Mutation review of an antibody Fv against a DUF6894 protein

The target is the DUF6894 domain-containing protein of Methylobacterium durans: MGRYFFDLHEDDLTISDTVGEDLADRENAGHRASYILTQIAGDAPLTDGGKRLSATVRDEANRIVFTATLNIVGEWGELGTEPFG

The starting Fv, numbered sequentially along each chain, is: VH: DVQLQESGPSLVKPSQTLSLTCSVTGDSVTDIMWSWIRKFPGNRLEYMGFVFFESLIDYNPSLKSRISITRDTSKNQYYLDLNSVTTEDTATYYCANLKRHYWGQGTLVTVSA VL: DIVLTQSPATLSVTPGNSVSLSCRASQSVKYYLHWYQQKSHESPRLLIKYAYMRESGIPSRFSGSGSGTDFTLSINSVETEDFGMYFCQQAQLSGTTFGGGTKLEIK

Folding the sequences together gives this model.
Amino acid sequence: MGRYFFDLHEDDLTISDTVGEDLADRENAGHRASYILTQIAGDAPLTDGGKRLSATVRDEANRIVFTATLNIVGEWGELGTEPFG
Amino acid sequence: DVQLQESGPSLVKPSQTLSLTCSVTGDSVTDIMWSWIRKFPGNRLEYMGFVFFESLIDYNPSLKSRISITRDTSKNQYYLDLNSVTTEDTATYYCANLKRHYWGQGTLVTVSA
Amino acid sequence: DIVLTQSPATLSVTPGNSVSLSCRASQSVKYYLHWYQQKSHESPRLLIKYAYMRESGIPSRFSGSGSGTDFTLSINSVETEDFGMYFCQQAQLSGTTFGGGTKLEIK
């Protein structure tokens, strides 16, 4: 059981976590960070070549114990000979 | 079915703390962005802040010195505390989830001597 | 802070005619722009998300367009239930803001 702090980054924007969350271990904190990123990415369109988000997990000693990055890159295909497409 | 219900006093005196509760049914306050928004008498909407999961909080910079948003997962509620209110804080207060687009009905809070 | 400027402040229209409402951002918000309708004594109702995606249950007479800094909400053949306030919201992760609103009223 440890207390972990989740900082979020989107482009130049950062939200710093000053409260923290009690979780079983570092592995659970890593899973939590990844989950947070998927929820923020949500249903937003990828019109500008993709979406880049990251989460930094800190422990009570203010050490970075995990970093998760979500980079979704979308590319429109050419309309052509794709089967059924 | 998700429902949000604001509760709290309708009248608060200047310099006191305005405290509101949002009760959520049909979803959990632990996993999603839960926000407070207010509408002033002139129909201007103002985002106040959100709590996201256990710990992640974002506040409108203009309110940062006097706002606190917290939650109680056992009651599935989240809260707004706004300190040192003035008559300029008279507004209809909404709890909302701006990511999933849920809104409460709103509660009018009047700040008056 | 990103400032959203909505224009006009008030728009008078005869039912059956079409209107366009403007929202201009002080800096690019890409497609992170939502449109809401709010009638008297009601909560805001999401109409359009991400500039152009109509929310489920919203009539097809509502449409959104634009990106970056200039956005438009269009209402084709305004109906009497459409009168009320319309707000734009920039919905980036941190620092979300709302426009000042446009009042749509009967001419």

All structures and effects on binding described here come from computation rather than measurement.

Round 1 makes heavy D31L and light L93K, for a predicted loss. In the starting design, heavy D31 only grazes target Y35, while light L93 rests against target L8, E10, I15 and I40 and hydrogen-bonds to E10 through its backbone. The variant cannot be placed reliably, but a charge plausibly suits this largely hydrophobic patch poorly. The starting design remains the template, the best design so far.

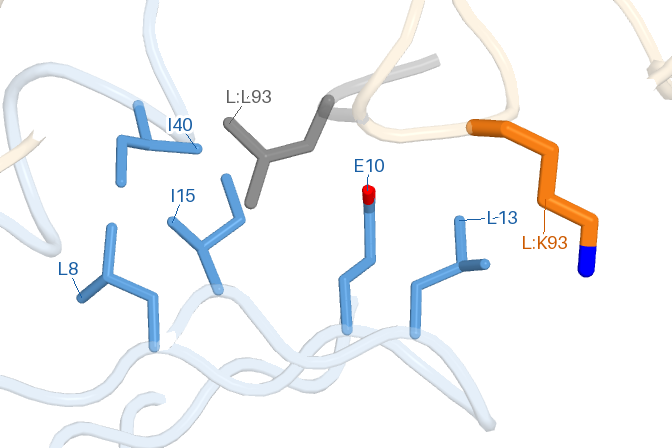
Light L93K laid onto the earlier pose near target L8, E10, I15 and I40, with the old side chain gray, the new orange and target residues blue. Here and below, any dashes link polar atoms that lie close in one sampled model; the discussion ignores those that don't recur across predictions.

Round 2 pairs heavy F53A with light S94K and is predicted to stabilize the complex. Heavy A53 gives up the phenylalanine's packing on target R32, Y35 and I36, keeping only a brush with R32. Light K94 retains contact with target I15 and adds a hydrogen bond to the T14 backbone. That bond may help, but contacts also come and go elsewhere, leaving the cause unclear. Both mutations enter the template.

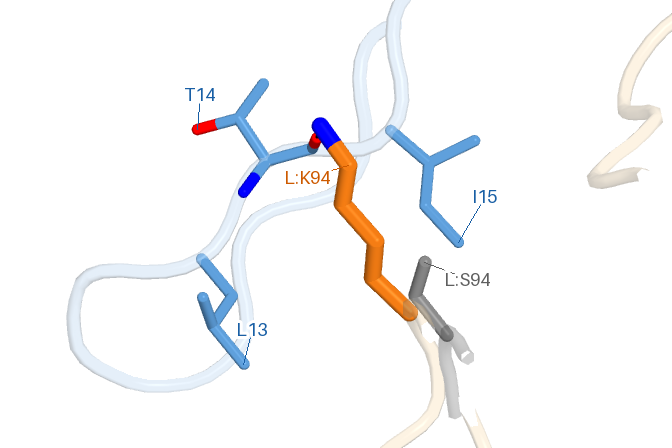
Light S94K beside target L13, T14 and I15.

Round 3 combines heavy D58N, light K30W and light Y32F, giving a large predicted loss. Heavy D58 scarcely reaches target I15 in the template, whereas light K30 forms a salt bridge with target D11 and light Y32 hydrogen-bonds to it. No dependable pose emerges, although removing both the charge and the hydroxyl that serve D11 is a likely cost. The template stands.

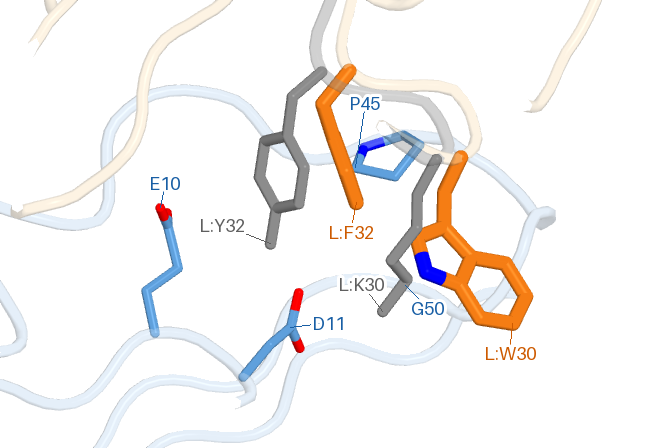
Light K30W and Y32F laid onto the earlier pose near target E10 and D11.

In round 4, light Y32K and Y50L bring a predicted gain. Light K32 replaces a hydrogen bond to target D11 with salt bridges to both E10 and D11. Light L50 still lies against target D43, A44 and P45, without the tyrosine's hydrogen bonds to the D43 backbone and K51. Matching the adjacent acids with a positive charge is the likelier benefit. Both mutations are carried forward.

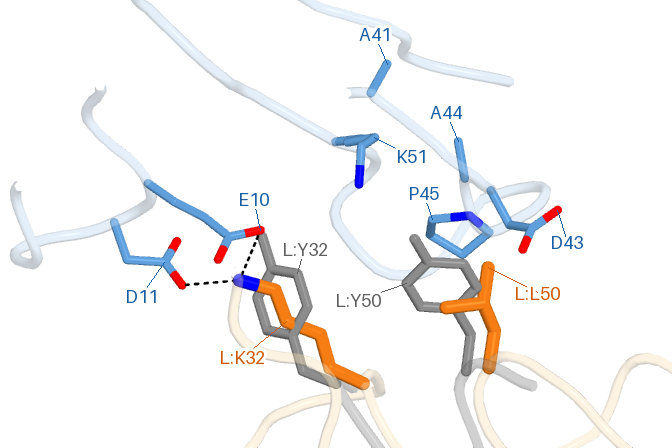
Light Y32K and Y50L with target E10, D11, D43, A44 and P45.

Round 5 introduces heavy F50I and light L93Y, which are predicted to destabilize the complex strongly. Heavy I50 loses the ring's contact with target I15. Light Y93 leaves target L8 and I15 and drops the backbone bond to E10, instead hydrogen-bonding to D43 and the I40 backbone. The new bonds apparently cannot make up for a looser hold on the target's strands. Neither mutation is kept.

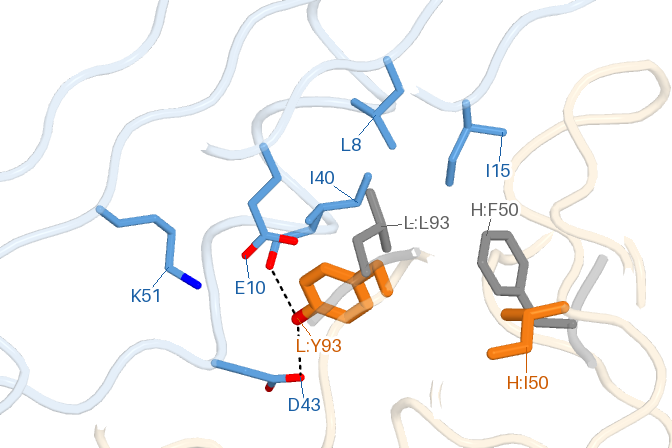
Light L93Y and heavy F50I among target L8, E10, I15, I40 and D43.

Round 6 tries light K32Y and K49R, with a predicted loss. The restored tyrosine touches target E10 and hydrogen-bonds to D11, but cannot form the lysine's salt bridges. Light R49 preserves the bridge to target D43, though with less packing. This suggests that the charge at light 32 matters, and the template keeps both lysines.

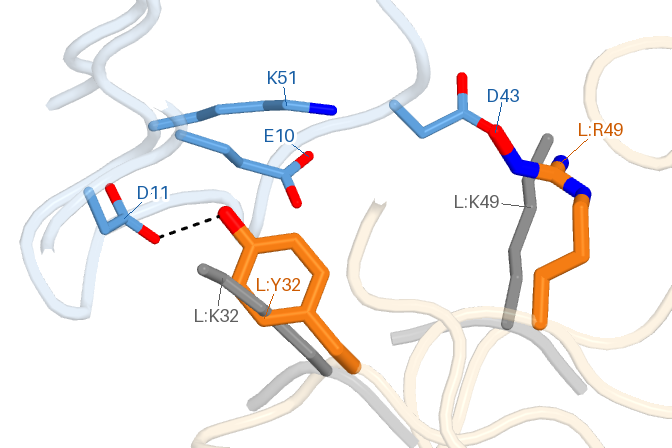
Light K32Y and K49R near target E10, D11 and D43.

Light K30H and L50I, in round 7, leave predicted binding about level. Light H30 trades the salt bridge with target D11 for a faint contact, and light I50 keeps target D43 but loses A44 and P45. Those contacts seem dispensable here, perhaps partly because light K32 still serves D11. The template is unchanged.

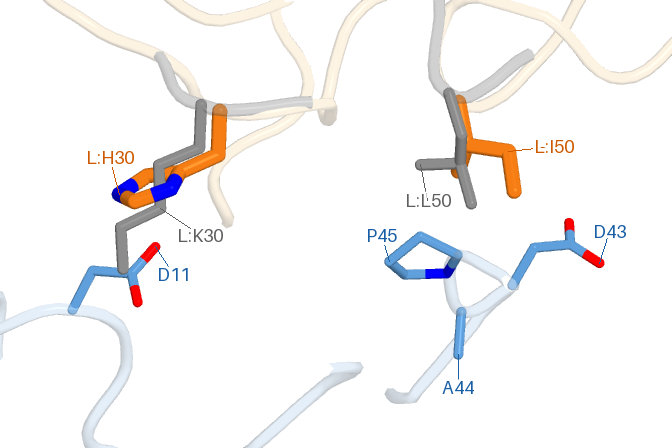
Light K30H and L50I with target D11, D43, A44 and P45.

Round 8 makes heavy W34L, F52V and K99V, with essentially no predicted change. Heavy 34 has no stable target contact in either form. Heavy V52 holds target I40 but lacks the ring's reach to I36 and Q39. Heavy V99 packs against target I40, where the lysine lay on G42 close to the like-charged target K51. Relief of repulsion may offset lost packing. None is adopted.

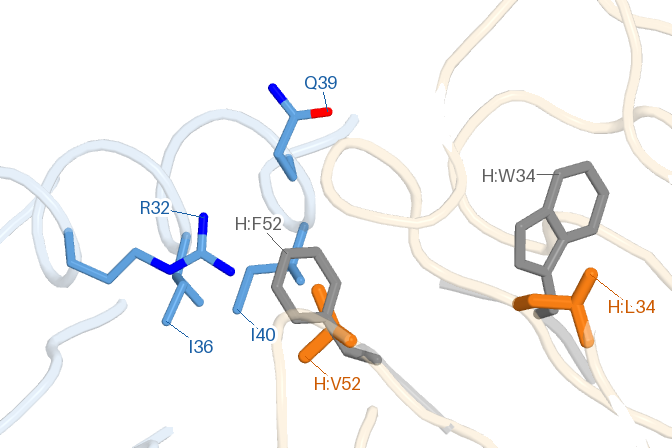
Heavy F52V and W34L with target I36, Q39 and I40.

Round 9, light L50A with Y52F, produces a large predicted loss. Light A50 no longer reaches target D43, A44 and P45, and light F52 lacks the hydroxyl that bonded to the target L46 backbone. Releasing two holds on the same loop probably explains the result, though their shares cannot be separated. The template stays.

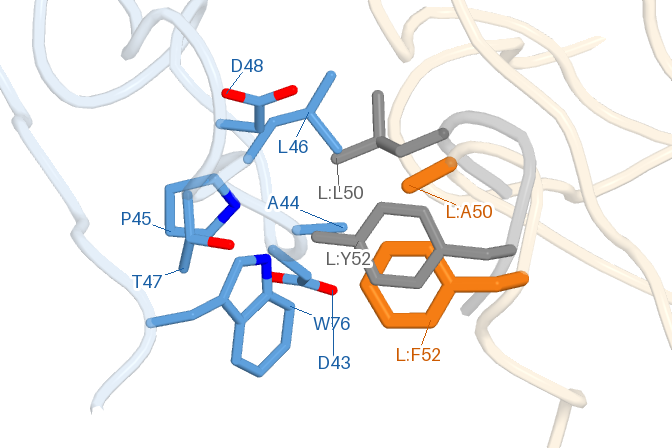
Light L50A and Y52F beside target D43, A44, P45 and L46.

In round 10, heavy D31Q, heavy K99T and light K94I are predicted to destabilize the complex greatly. In the current template, heavy D31 forms a salt bridge with target R32 and packs against Y35; glutamine makes only glancing contacts. Heavy T99 likewise just skims target G42 and its neighbors. Light I94 spreads beyond target L13 and I15 to L8, E10 and T14, but the pose shifts and light K30 loses its bridge to target D11. The lost charge pairs may outweigh the added packing, and all three mutations are dropped.

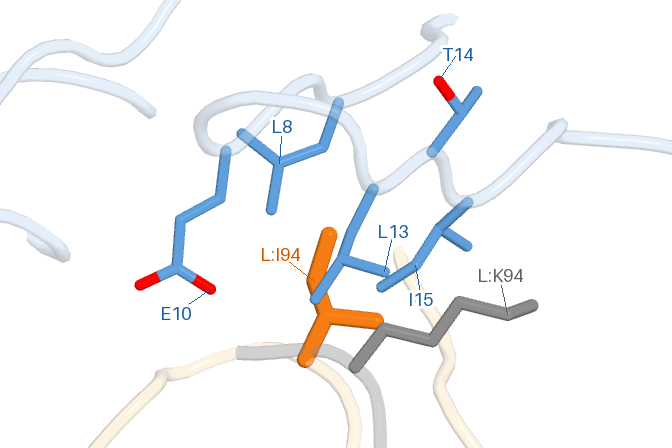
Light K94I with target L8, E10, L13, T14 and I15.

Round 11 joins heavy E54Y to light K32I, and the predicted loss is large. Heavy Y54 packs against target E21 and R32, where the glutamate only brushed V19. Light I32 forfeits the salt bridges to target E10 and D11, and the bridge from light K30 disappears too. Leaving these acids without positive partners is the probable cost. The template is retained.

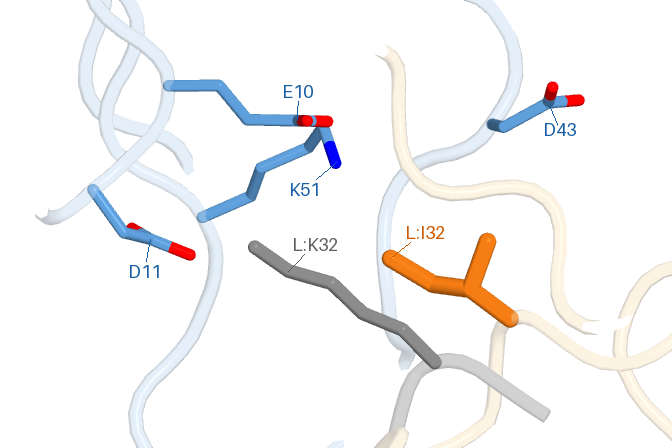
Light K32I near target E10, D11 and K51.

Round 12 brings heavy M33L, heavy F52Y and light Y52R, and is predicted to be roughly neutral. Heavy L33 keeps the contact with target I40, and heavy Y52 covers I36, Q39 and I40 as phenylalanine did. Light R52 exchanges the hydrogen bond to the target L46 backbone for a salt bridge with D48, plausibly an even trade on that loop. The template does not change.

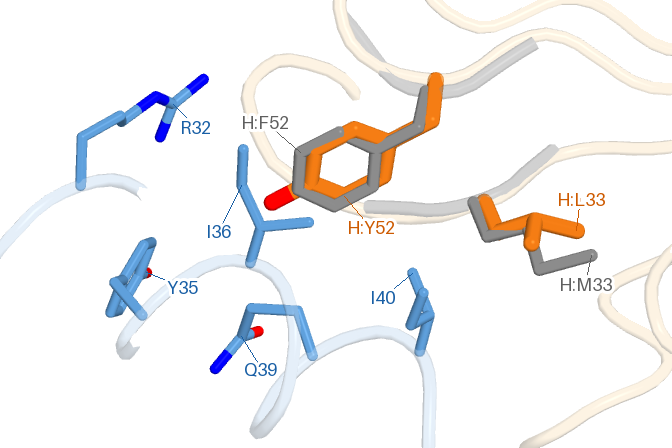
Heavy F52Y and M33L beside target I36, Q39 and I40.

Heavy V29N, E54K and K99V make up round 13 and yield a predicted gain. Heavy N29 hydrogen-bonds to target Q39, where valine had no lasting contact. Heavy K54 packs against target E21, a better charge match than the glutamate that grazed V19. Heavy V99 again meets target I40 and removes a positive charge near target K51. Each could contribute, but none is tested alone. All three join the template.

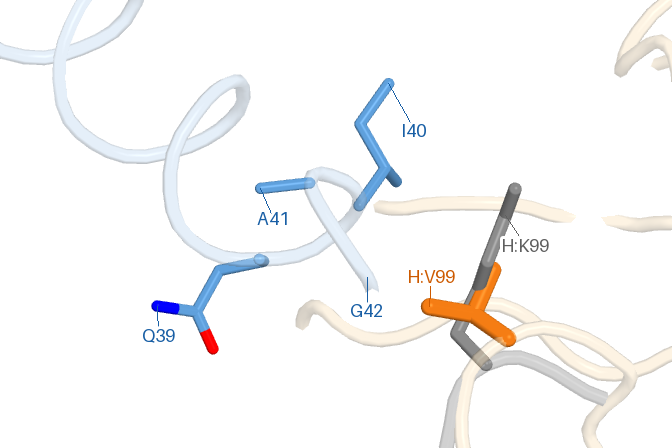
Heavy K99V with target Q39, I40 and G42.

Round 14 applies heavy K54P and light L93A, for a large predicted loss. In the template, heavy K54 contacts target E21, while light L93 lies against target E10 and I40 with a backbone bond to E10. The variant has no trustworthy pose to compare. Proline may distort its loop, and alanine may be too small to replace leucine's packing. Both are discarded.

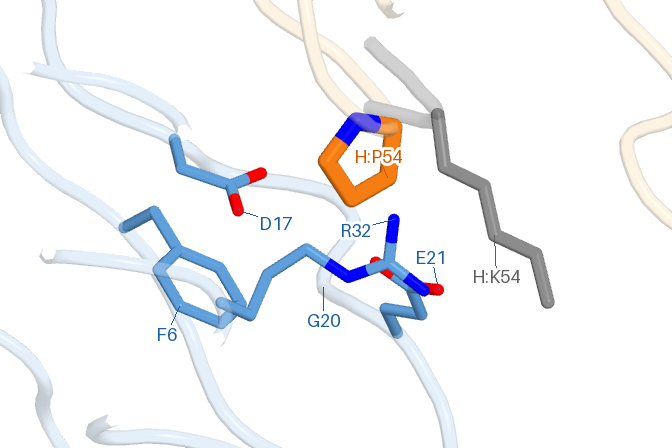
Heavy K54P near target D17, G20 and E21.

Round 15 makes heavy D31N and S55N, which are predicted to destabilize the complex. Heavy N31 loses the salt bridge to target R32 and the packing on Y35. Heavy N55 keeps the hydrogen bond to target D17 and the contact with V19, but leaves G20, while heavy K54 comes off target E21. The missing charge at heavy 31 is a reasonable suspect, though not an isolated one. The template holds.

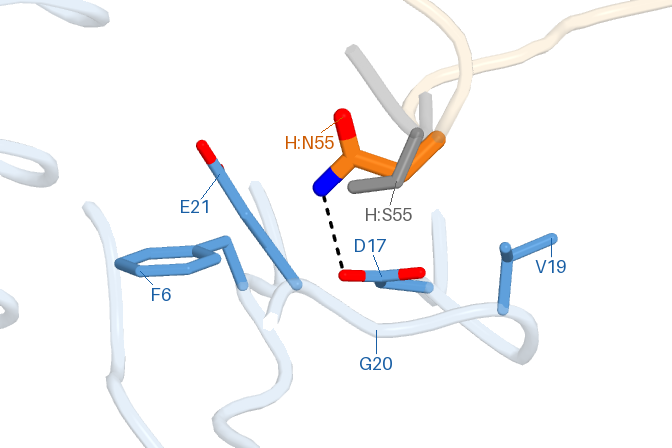
Heavy S55N beside target D17, V19 and G20.

The best design is the template from round 13, carrying heavy V29N, F53A, E54K and K99V with light Y32K, Y50L and S94K. It shows a large predicted gain over the start, and its interface is modelled with moderate confidence.

Its sequence is: VH: DVQLQESGPSLVKPSQTLSLTCSVTGDSNTDIMWSWIRKFPGNRLEYMGFVFAKSLIDYNPSLKSRISITRDTSKNQYYLDLNSVTTEDTATYYCANLVRHYWGQGTLVTVSA VL: DIVLTQSPATLSVTPGNSVSLSCRASQSVKYKLHWYQQKSHESPRLLIKLAYMRESGIPSRFSGSGSGTDFTLSINSVETEDFGMYFCQQAQLKGTTFGGGTKLEIK

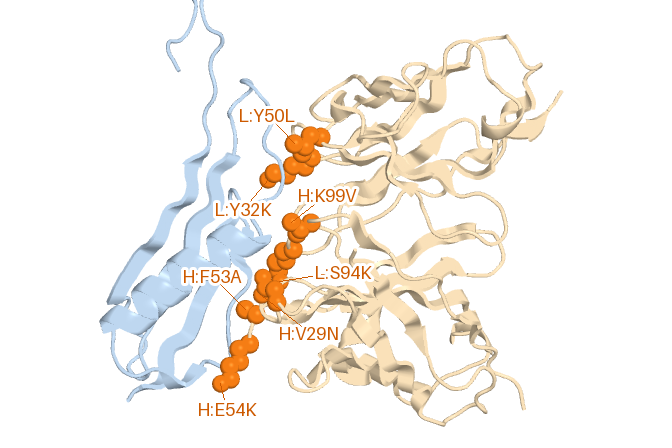
The whole final complex, with the target pale blue, the binder pale orange and side chains that differ from the start as orange spheres.

The predictions favor charge matching around a hydrophobic center, although every round changes several residues, so single-position preferences are inferences. The best supported is lysine at light 32, facing target E10 and D11. Light K30 adds a seemingly less essential bridge to target D11, light K49 pairs with target D43, and heavy K54 sits against target E21. Opposite target R32, the favored residue is acidic heavy D31.

For the hydrophobic surface of target L8, I15, I36 and I40, the predictions favor leucine at light 93, aromatic rings at heavy 50 and 52, and valine at heavy 99, with heavy 52 appearing fairly tolerant. Small polar residues at heavy 29 and 55 supply hydrogen bonds to target Q39 and D17. The target loop from D43 to D48 suits a sizable aliphatic residue at light 50 and a long side chain with a polar tip at light 52.

The changes to avoid are those that accompany predicted losses: removing the charge at light 32 or heavy 31, making light 93 charged, aromatic or tiny, and stripping the loop contacts of light 50 and 52 together.